# Editing a helical minibinder against a Bacillus TRAG family protein

The target was a TRAG family protein from Bacillus, possibly a single domain of it, and the starting design was a 74-residue minibinder. All structures and outcomes here were computed, and none was checked by experiment.

Target sequence: MESATNLLAGIILYLNQRHGNLYYLDLEKVREFVQQAKEKDPYLLELSELLKKDHPAYQMFSVLALSAKETRQGTISTLLRILDEQQEQYEKLEKQREYLGFQY

Starting design: SSSEEAEEIIDELLARAESIYNDLMDIAEKAASSADSDDDDESESILKKMLKLLYDLHQIGREIDILIAIERAQ

Structure prediction before any mutation:
Amino acid sequence: MESATNLLAGIILYLNQRHGNLYYLDLEKVREFVQQAKEKDPYLLELSELLKKDHPAYQMFSVLALSAKETRQGTISTLLRILDEQQEQYEKLEKQREYLGFQY
Amino acid sequence: SSSEEAEEIIDELLARAESIYNDLMDIAEKAASSADSDDDDESESILKKMLKLLYDLHQIGREIDILIAIERAQ
């Protein structure tokens, strides 16, 4: 759980710096990143090698990229599962508000 | 006028988006720099909070895009 949380934090910081202040972060962009990291095992290592060491995401990507493959793939799979579960939960809430007319 | 009302709503949505964005960055930066590793429930709570903020930010962006599209159609 902590590794998945750190990975998500790193992804958010990476996407924010890449796209600037006017870019709206969203779950789809995060999911695309995680899917690429799942499909291409060296993805996080290659990104960490392109980042400056003072980049806020550098340490998060480097630590996971240098871990054992099973640990890295397990962390990525855990984050994907949680993303899918939360997206489904939000879609339920959206339908509920639409039917009941409530505002949150 | 209805154009002035839409601009006021967009300004309010932008202020809300900025607040959510700042909260998200604070949490992500703390998570990235923190050595707090022992509490799986706290870690999961932090993760779900980041996901909720991402979702809220996206929804506000959609609302703004809709309002802009309506103004351009007029």

The binder laid two helices against the target. From the first, Leu24 and Ala28 rested on target Ile12, and Tyr21 hydrogen-bonded to target Asn16. From the second, Leu47, Met50, Leu51 and Leu54 covered a hydrophobic surface that included target Leu8, Ile12, Leu27, Ile82 and Leu83. Farther along, binder Arg62 formed a salt bridge with target Glu94.

## L51Y+K52V+L54H+G61E

After L51Y+K52V+L54H+G61E, the binder was predicted to hold the target far more loosely than the starting design did. Binder Leu51 and Leu54 had flanked target Leu27, and Lys52 had met target Tyr90, but the edited binder could not be placed reliably. Bulkier or more polar rings may have disrupted the hydrophobic patch, although no single edit could be blamed. The starting design remained the running best.

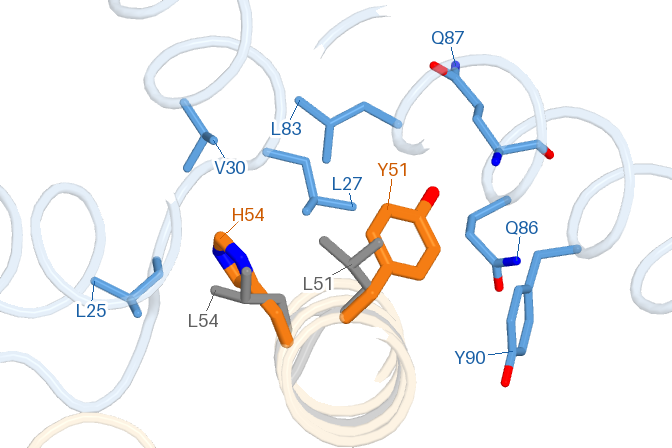
L51Y and L54H near target Leu25, Leu27, Leu83 and Gln86, with old side chains in gray, new ones in orange and target residues in blue. These views use one predicted model apiece and draw its polar contacts as dashes; the text goes by what most predictions agree on, which may be fewer bonds.

## M25V+A31V

Grafting M25V+A31V onto the running best improved its predicted grip. Binder Val25 kept methionine's contact with target Asn16. Ala31 had only grazed target Asn6 and Ala9, whereas Val31 settled against both and against Thr5. The extra methyl groups plausibly filled a shallow gap, but the edits were not tested apart. Both were carried forward.

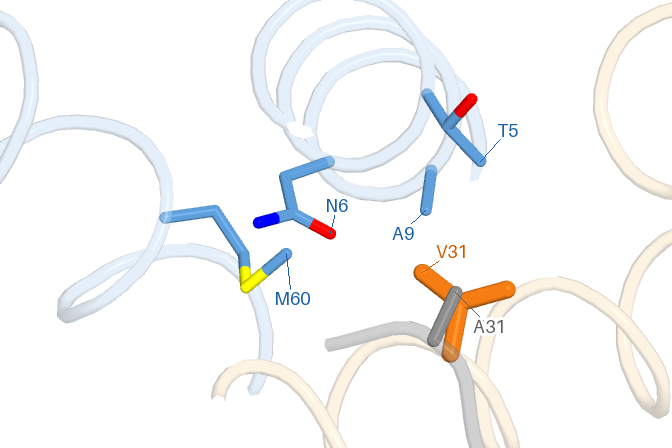
A31V beside target Thr5, Asn6, Ala9 and Met60.

## L14V+D38N

The prediction for L14V+D38N suggested essentially unchanged binding. Shortening binder Leu14 reduced its contact with target Tyr23 to a graze, and Asn38 stayed as marginal to target Glu2 as aspartate had been. Neither position seemed to contribute much, and neither edit was kept.

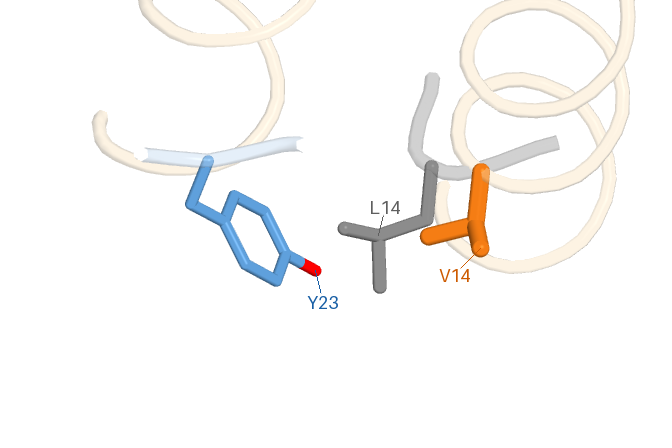
L14V beside target Tyr23.

## G61Y

With G61Y, the binder was expected to hold on more tightly than the running best. Glycine had made no lasting contact. Tyrosine lay against target Leu22, Tyr23 and Asp26 and hydrogen-bonded to the backbone of Leu22 and Leu25. Its ring and hydroxyl apparently suited a loop offering both surface to cover and free backbone groups. The edit was adopted.

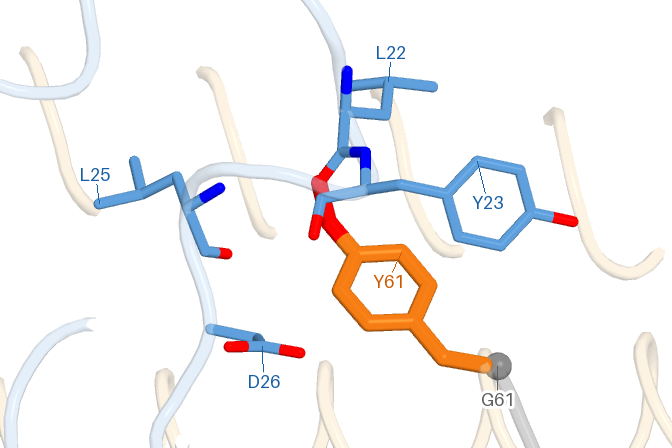
G61Y beside target Leu22, Tyr23, Leu25 and Asp26.

## L24R+D38E+E44A+K48E

Adding L24R+D38E+E44A+K48E greatly loosened the modelled grip. Binder Arg24 retained leucine's contact with target Leu25, bonded to its backbone and reached Ile12, but brought a charge into nonpolar surroundings. Ala44 largely let go of target Met1, Glu48 lost a faint contact with target Gln86, and Glu38 stayed peripheral. Burying the arginine may have been costly, though its effect was not isolated. The set was discarded.

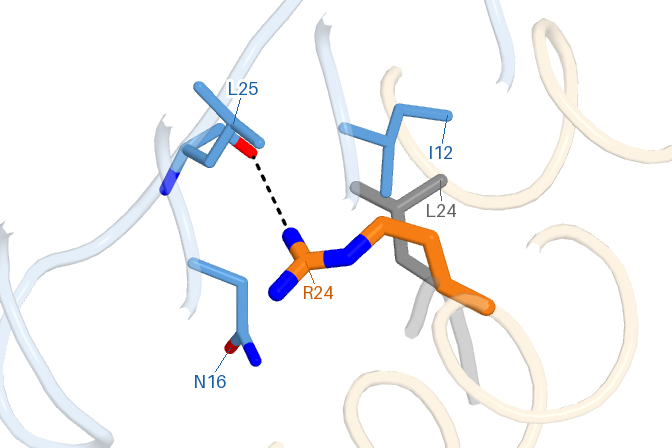
L24R beside target Ile12, Asn16 and Leu25.

## E5R+L51I

Computation suggested better binding for E5R+L51I. Binder position 5 stayed clear of the target. Ile51 gave up target Leu8 but retained Ile82, Leu83 and Gln86, while binder Lys48 came to rest on Gln86 and His58 gained a hydrogen bond to target Asp26. The branched side chain may have seated the helix better, or arginine may have helped by offsetting the binder's negative charge. The pair entered the running best.

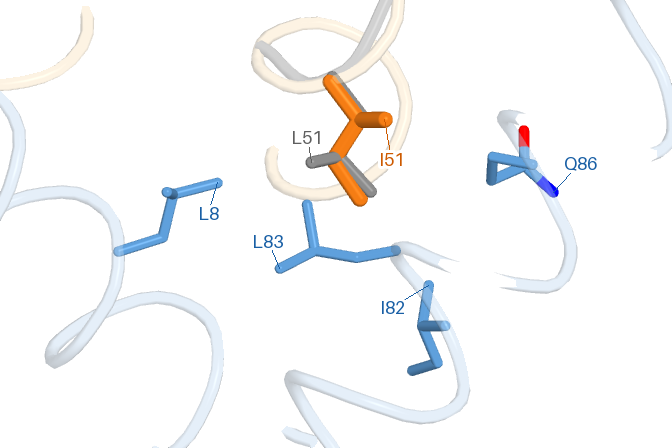
L51I beside target Leu8, Ile82, Leu83 and Gln86.

## A32M+K52N+L57Y+I64V

After A32M+K52N+L57Y+I64V, the predicted hold was looser than that of the running best. Binder Met32 extended from target Met60 to Ala9 and Leu13, and Tyr57 spread from target Leu25 to Leu22 and Asp26. However, Asn52 left target Tyr90, Val64 lost a faint contact with target Tyr23, and binder His58 and Tyr61 each lost a hydrogen bond. The new contacts apparently did not repay these losses, and the edits were dropped.

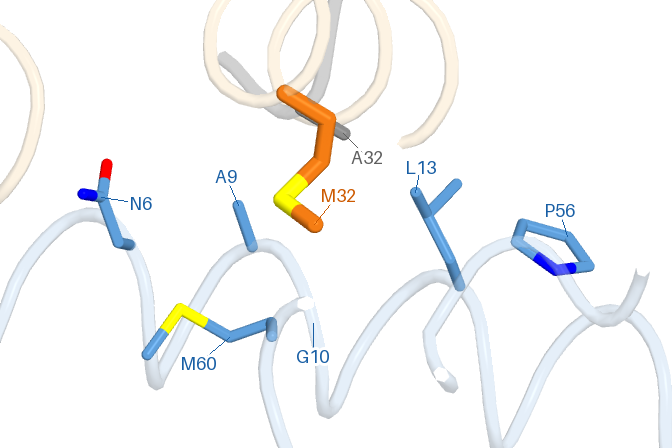
A32M beside target Asn6, Ala9, Leu13 and Met60.

## S43K

Grafting on S43K weakened the computed grip. Like serine, lysine touched target Glu2 and hydrogen-bonded through its backbone to Thr5, but it traded contact with Met1 for packing on Thr5 and formed no salt bridge. Binder Tyr21, Leu24 and Lys48 also lost contacts, hinting at a small shift in this design's seating. Serine stayed.

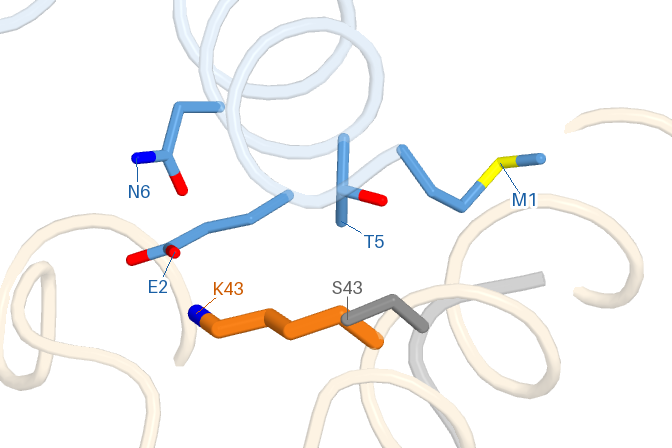
S43K beside target Met1, Glu2, Thr5 and Asn6.

## M50Y

The prediction for M50Y pointed to much poorer binding. Tyrosine kept methionine's contacts with target Leu8 and Ile12 and added Ala9, yet binder Val31, Lys48 and His58 lost their links to target Thr5, Gln86 and Asp26, respectively. A rigid ring with a polar tip probably fitted this central hydrophobic site less well than flexible methionine, which was retained.

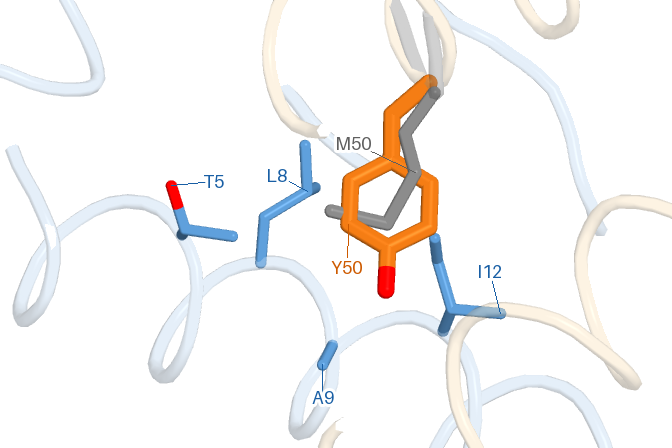
M50Y beside target Thr5, Leu8, Ala9 and Ile12.

## D40N

With D40N, the binder was predicted to hold about as tightly as the running best. Aspartate had only brushed target Met1 and Glu2, and asparagine brushed Glu2 alone. Removing a charge at this edge seemed to matter little, and the edit was not kept.

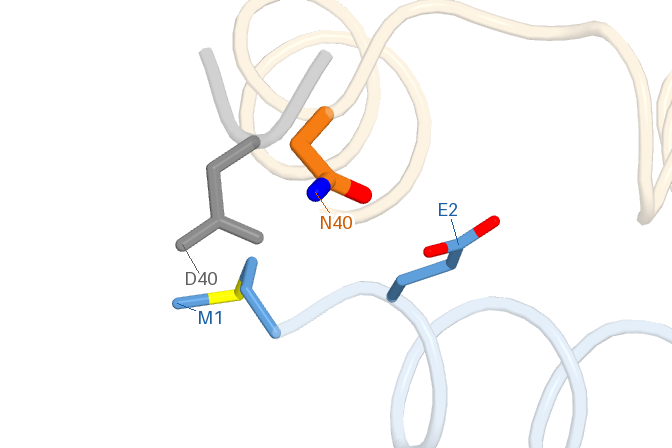
D40N beside target Met1 and Glu2.

## E18Q+Y21L+D40G+Q59K

Introducing E18Q+Y21L+D40G+Q59K strengthened the modelled grip. Binder Gln18 and Gly40 shed already faint contacts, and Leu21 gave up tyrosine's packing and its hydrogen bond to target Asn16. Lys59 turned a glancing contact with target Glu94 into a salt bridge, while binder Met50 and Leu54 regained target Ala9 and Ile12, respectively. Charge pairing and closer central packing were plausible causes, but credit could not be divided. This became the running best.

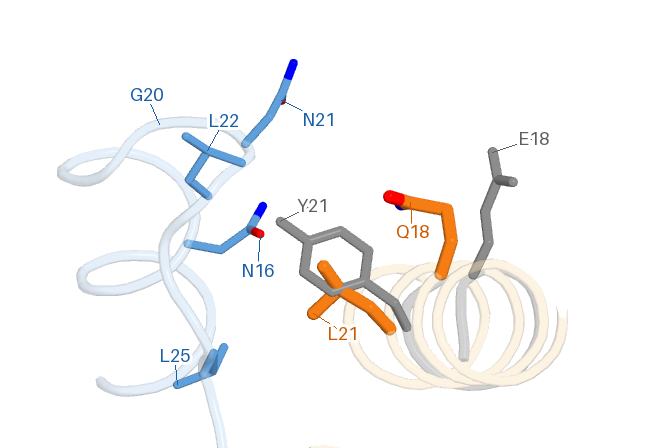
Y21L and E18Q near target Asn16, Leu22 and Leu25.

## K52Y

K52Y was computed to give poorer binding. Tyrosine rested on target Tyr90, as lysine had, but binder Leu54 lost its packing on target Ile12 and Asp26 and its backbone hydrogen bond to Leu27. The ring may have nudged the helix out of position, outweighing new contacts such as a hydrogen bond from binder Asp56 to Tyr90. Lysine stayed.

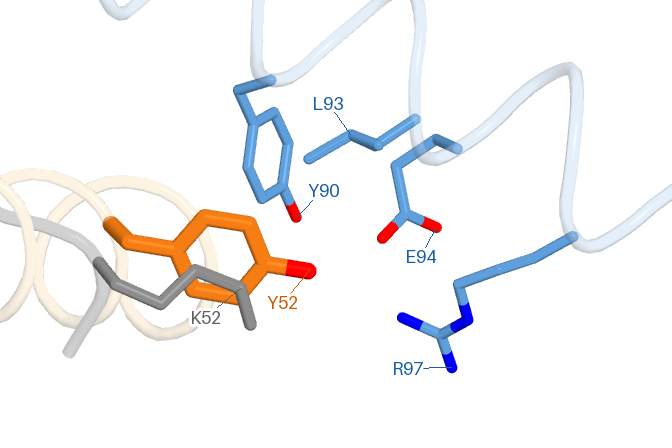
K52Y beside target Tyr90, Leu93, Glu94 and Arg97.

## E44L+M50I+L54W+L57Q

After E44L+M50I+L54W+L57Q, the expected hold was far looser than that of the running best. Binder Leu44 still touched target Met1, Ile50 lost target Ala9, and Gln57 moved from target Asp26 to Tyr24 and the Leu25 backbone. Trp54 reached target Leu8 and Leu25 but lacked leucine's backbone bond to Leu27. Crowding at the centre was one possible cause among these simultaneous changes, and none was kept.

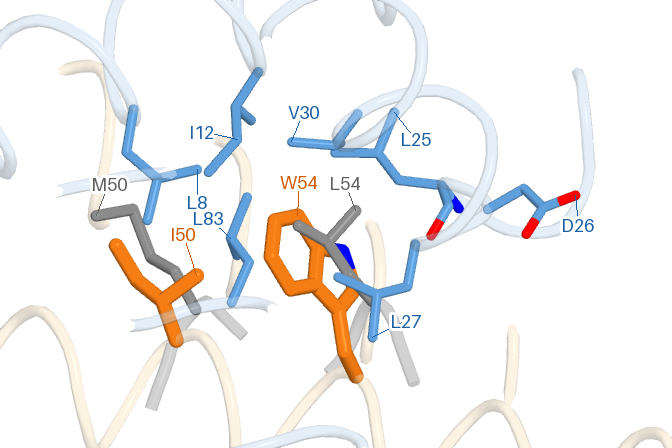
L54W and M50I near target Leu8, Ile12, Leu25, Leu27 and Val30.

## S43K+K52Y

Grafting S43K+K52Y onto the running best loosened its predicted grip. Binder Lys43 exchanged serine's side-chain hydrogen bond to target Thr5 for one to Asn6. Tyr52 kept the contact with target Tyr90, while binder Leu54 again lost target Ile12 and its bond to Leu27. The resemblance to K52Y alone implicated the tyrosine, and the pair was set aside.

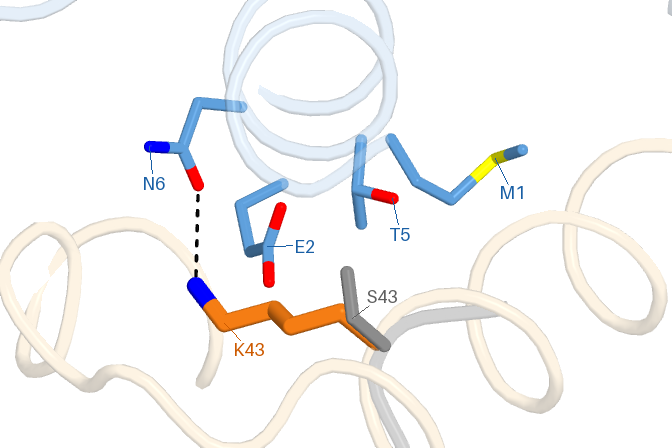
S43K beside target Met1, Glu2, Thr5 and Asn6.

## K52Y+E63R

Modelling K52Y+E63R suggested poorer binding. Binder position 63 made no lasting contact with either side chain. Tyr52 lay on target Tyr90, and the same Leu54 contacts with target Ile12 and Leu27 disappeared, again suggesting a displaced helix. The running best was unchanged.

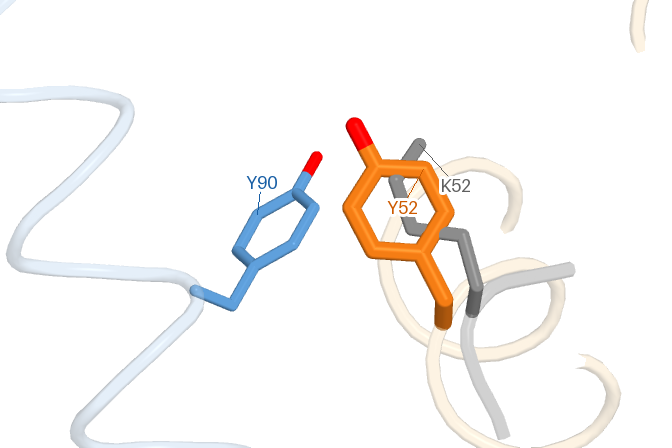
K52Y beside target Tyr90.

## S43K

With S43K alone on the updated running best, the binder was predicted to hold about as tightly as before. Lysine swapped the side-chain hydrogen bond to target Thr5 for one to Asn6, this time with no losses elsewhere. Its effect thus seemed to depend on the rest of the binder, and serine was retained.

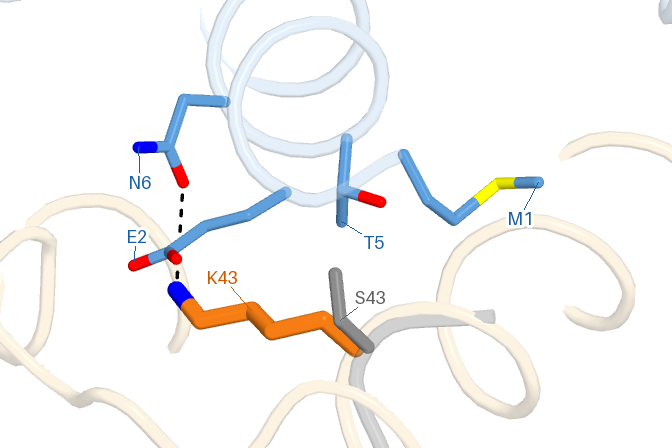
S43K beside target Met1, Glu2, Thr5 and Asn6.

## The best design

The best design overall carried E5R+E18Q+Y21L+M25V+A31V+D40G+L51I+Q59K+G61Y. It had a confidently modelled interface and was predicted to bind far better than the starting design.

Final sequence: SSSERAEEIIDELLARAQSILNDLVDIAEKVASSADSDDGDESESILKKMIKLLYDLHKIYREIDILIAIERAQ

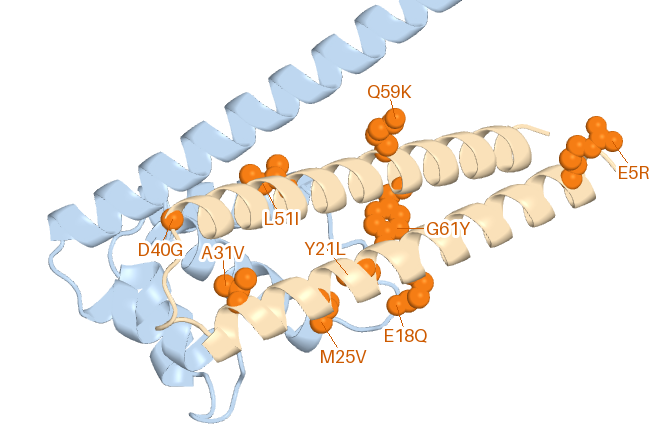
The whole final complex, with the target in pale blue, the binder in pale orange and side chains that differ from the start as orange spheres.

## What the target wants from a binder

The predictions favored an aliphatic centre, with binder Leu24, Ala28, Leu47, Met50, Ile51 and Leu54 covering target Leu8, Ala9, Ile12, Leu27, Ile82 and Leu83. Valine at binder position 31 suited the shallow surface by target Thr5 and Ala9, though it was tested only alongside M25V.

Around that centre, they favored side chains able to pack and make polar contacts. Binder Tyr61, beside the target loop around Tyr24 and Asp26, was the one edit shown to help on its own. Binder His58 bonded to target Asp26, Tyr55 and Lys59 engaged target Glu94, and Lys52 lay along target Tyr90.

The predictions argued against tyrosine at binder positions 50 and 52, and lysine at 43 offered no gain over serine. Rings at 51 or 54 and arginine at 24 were suspect, although seen only in combinations. Conservative changes at 14, 38 and 40 made little difference. An added contact was generally a poor bargain when it disturbed those already in place.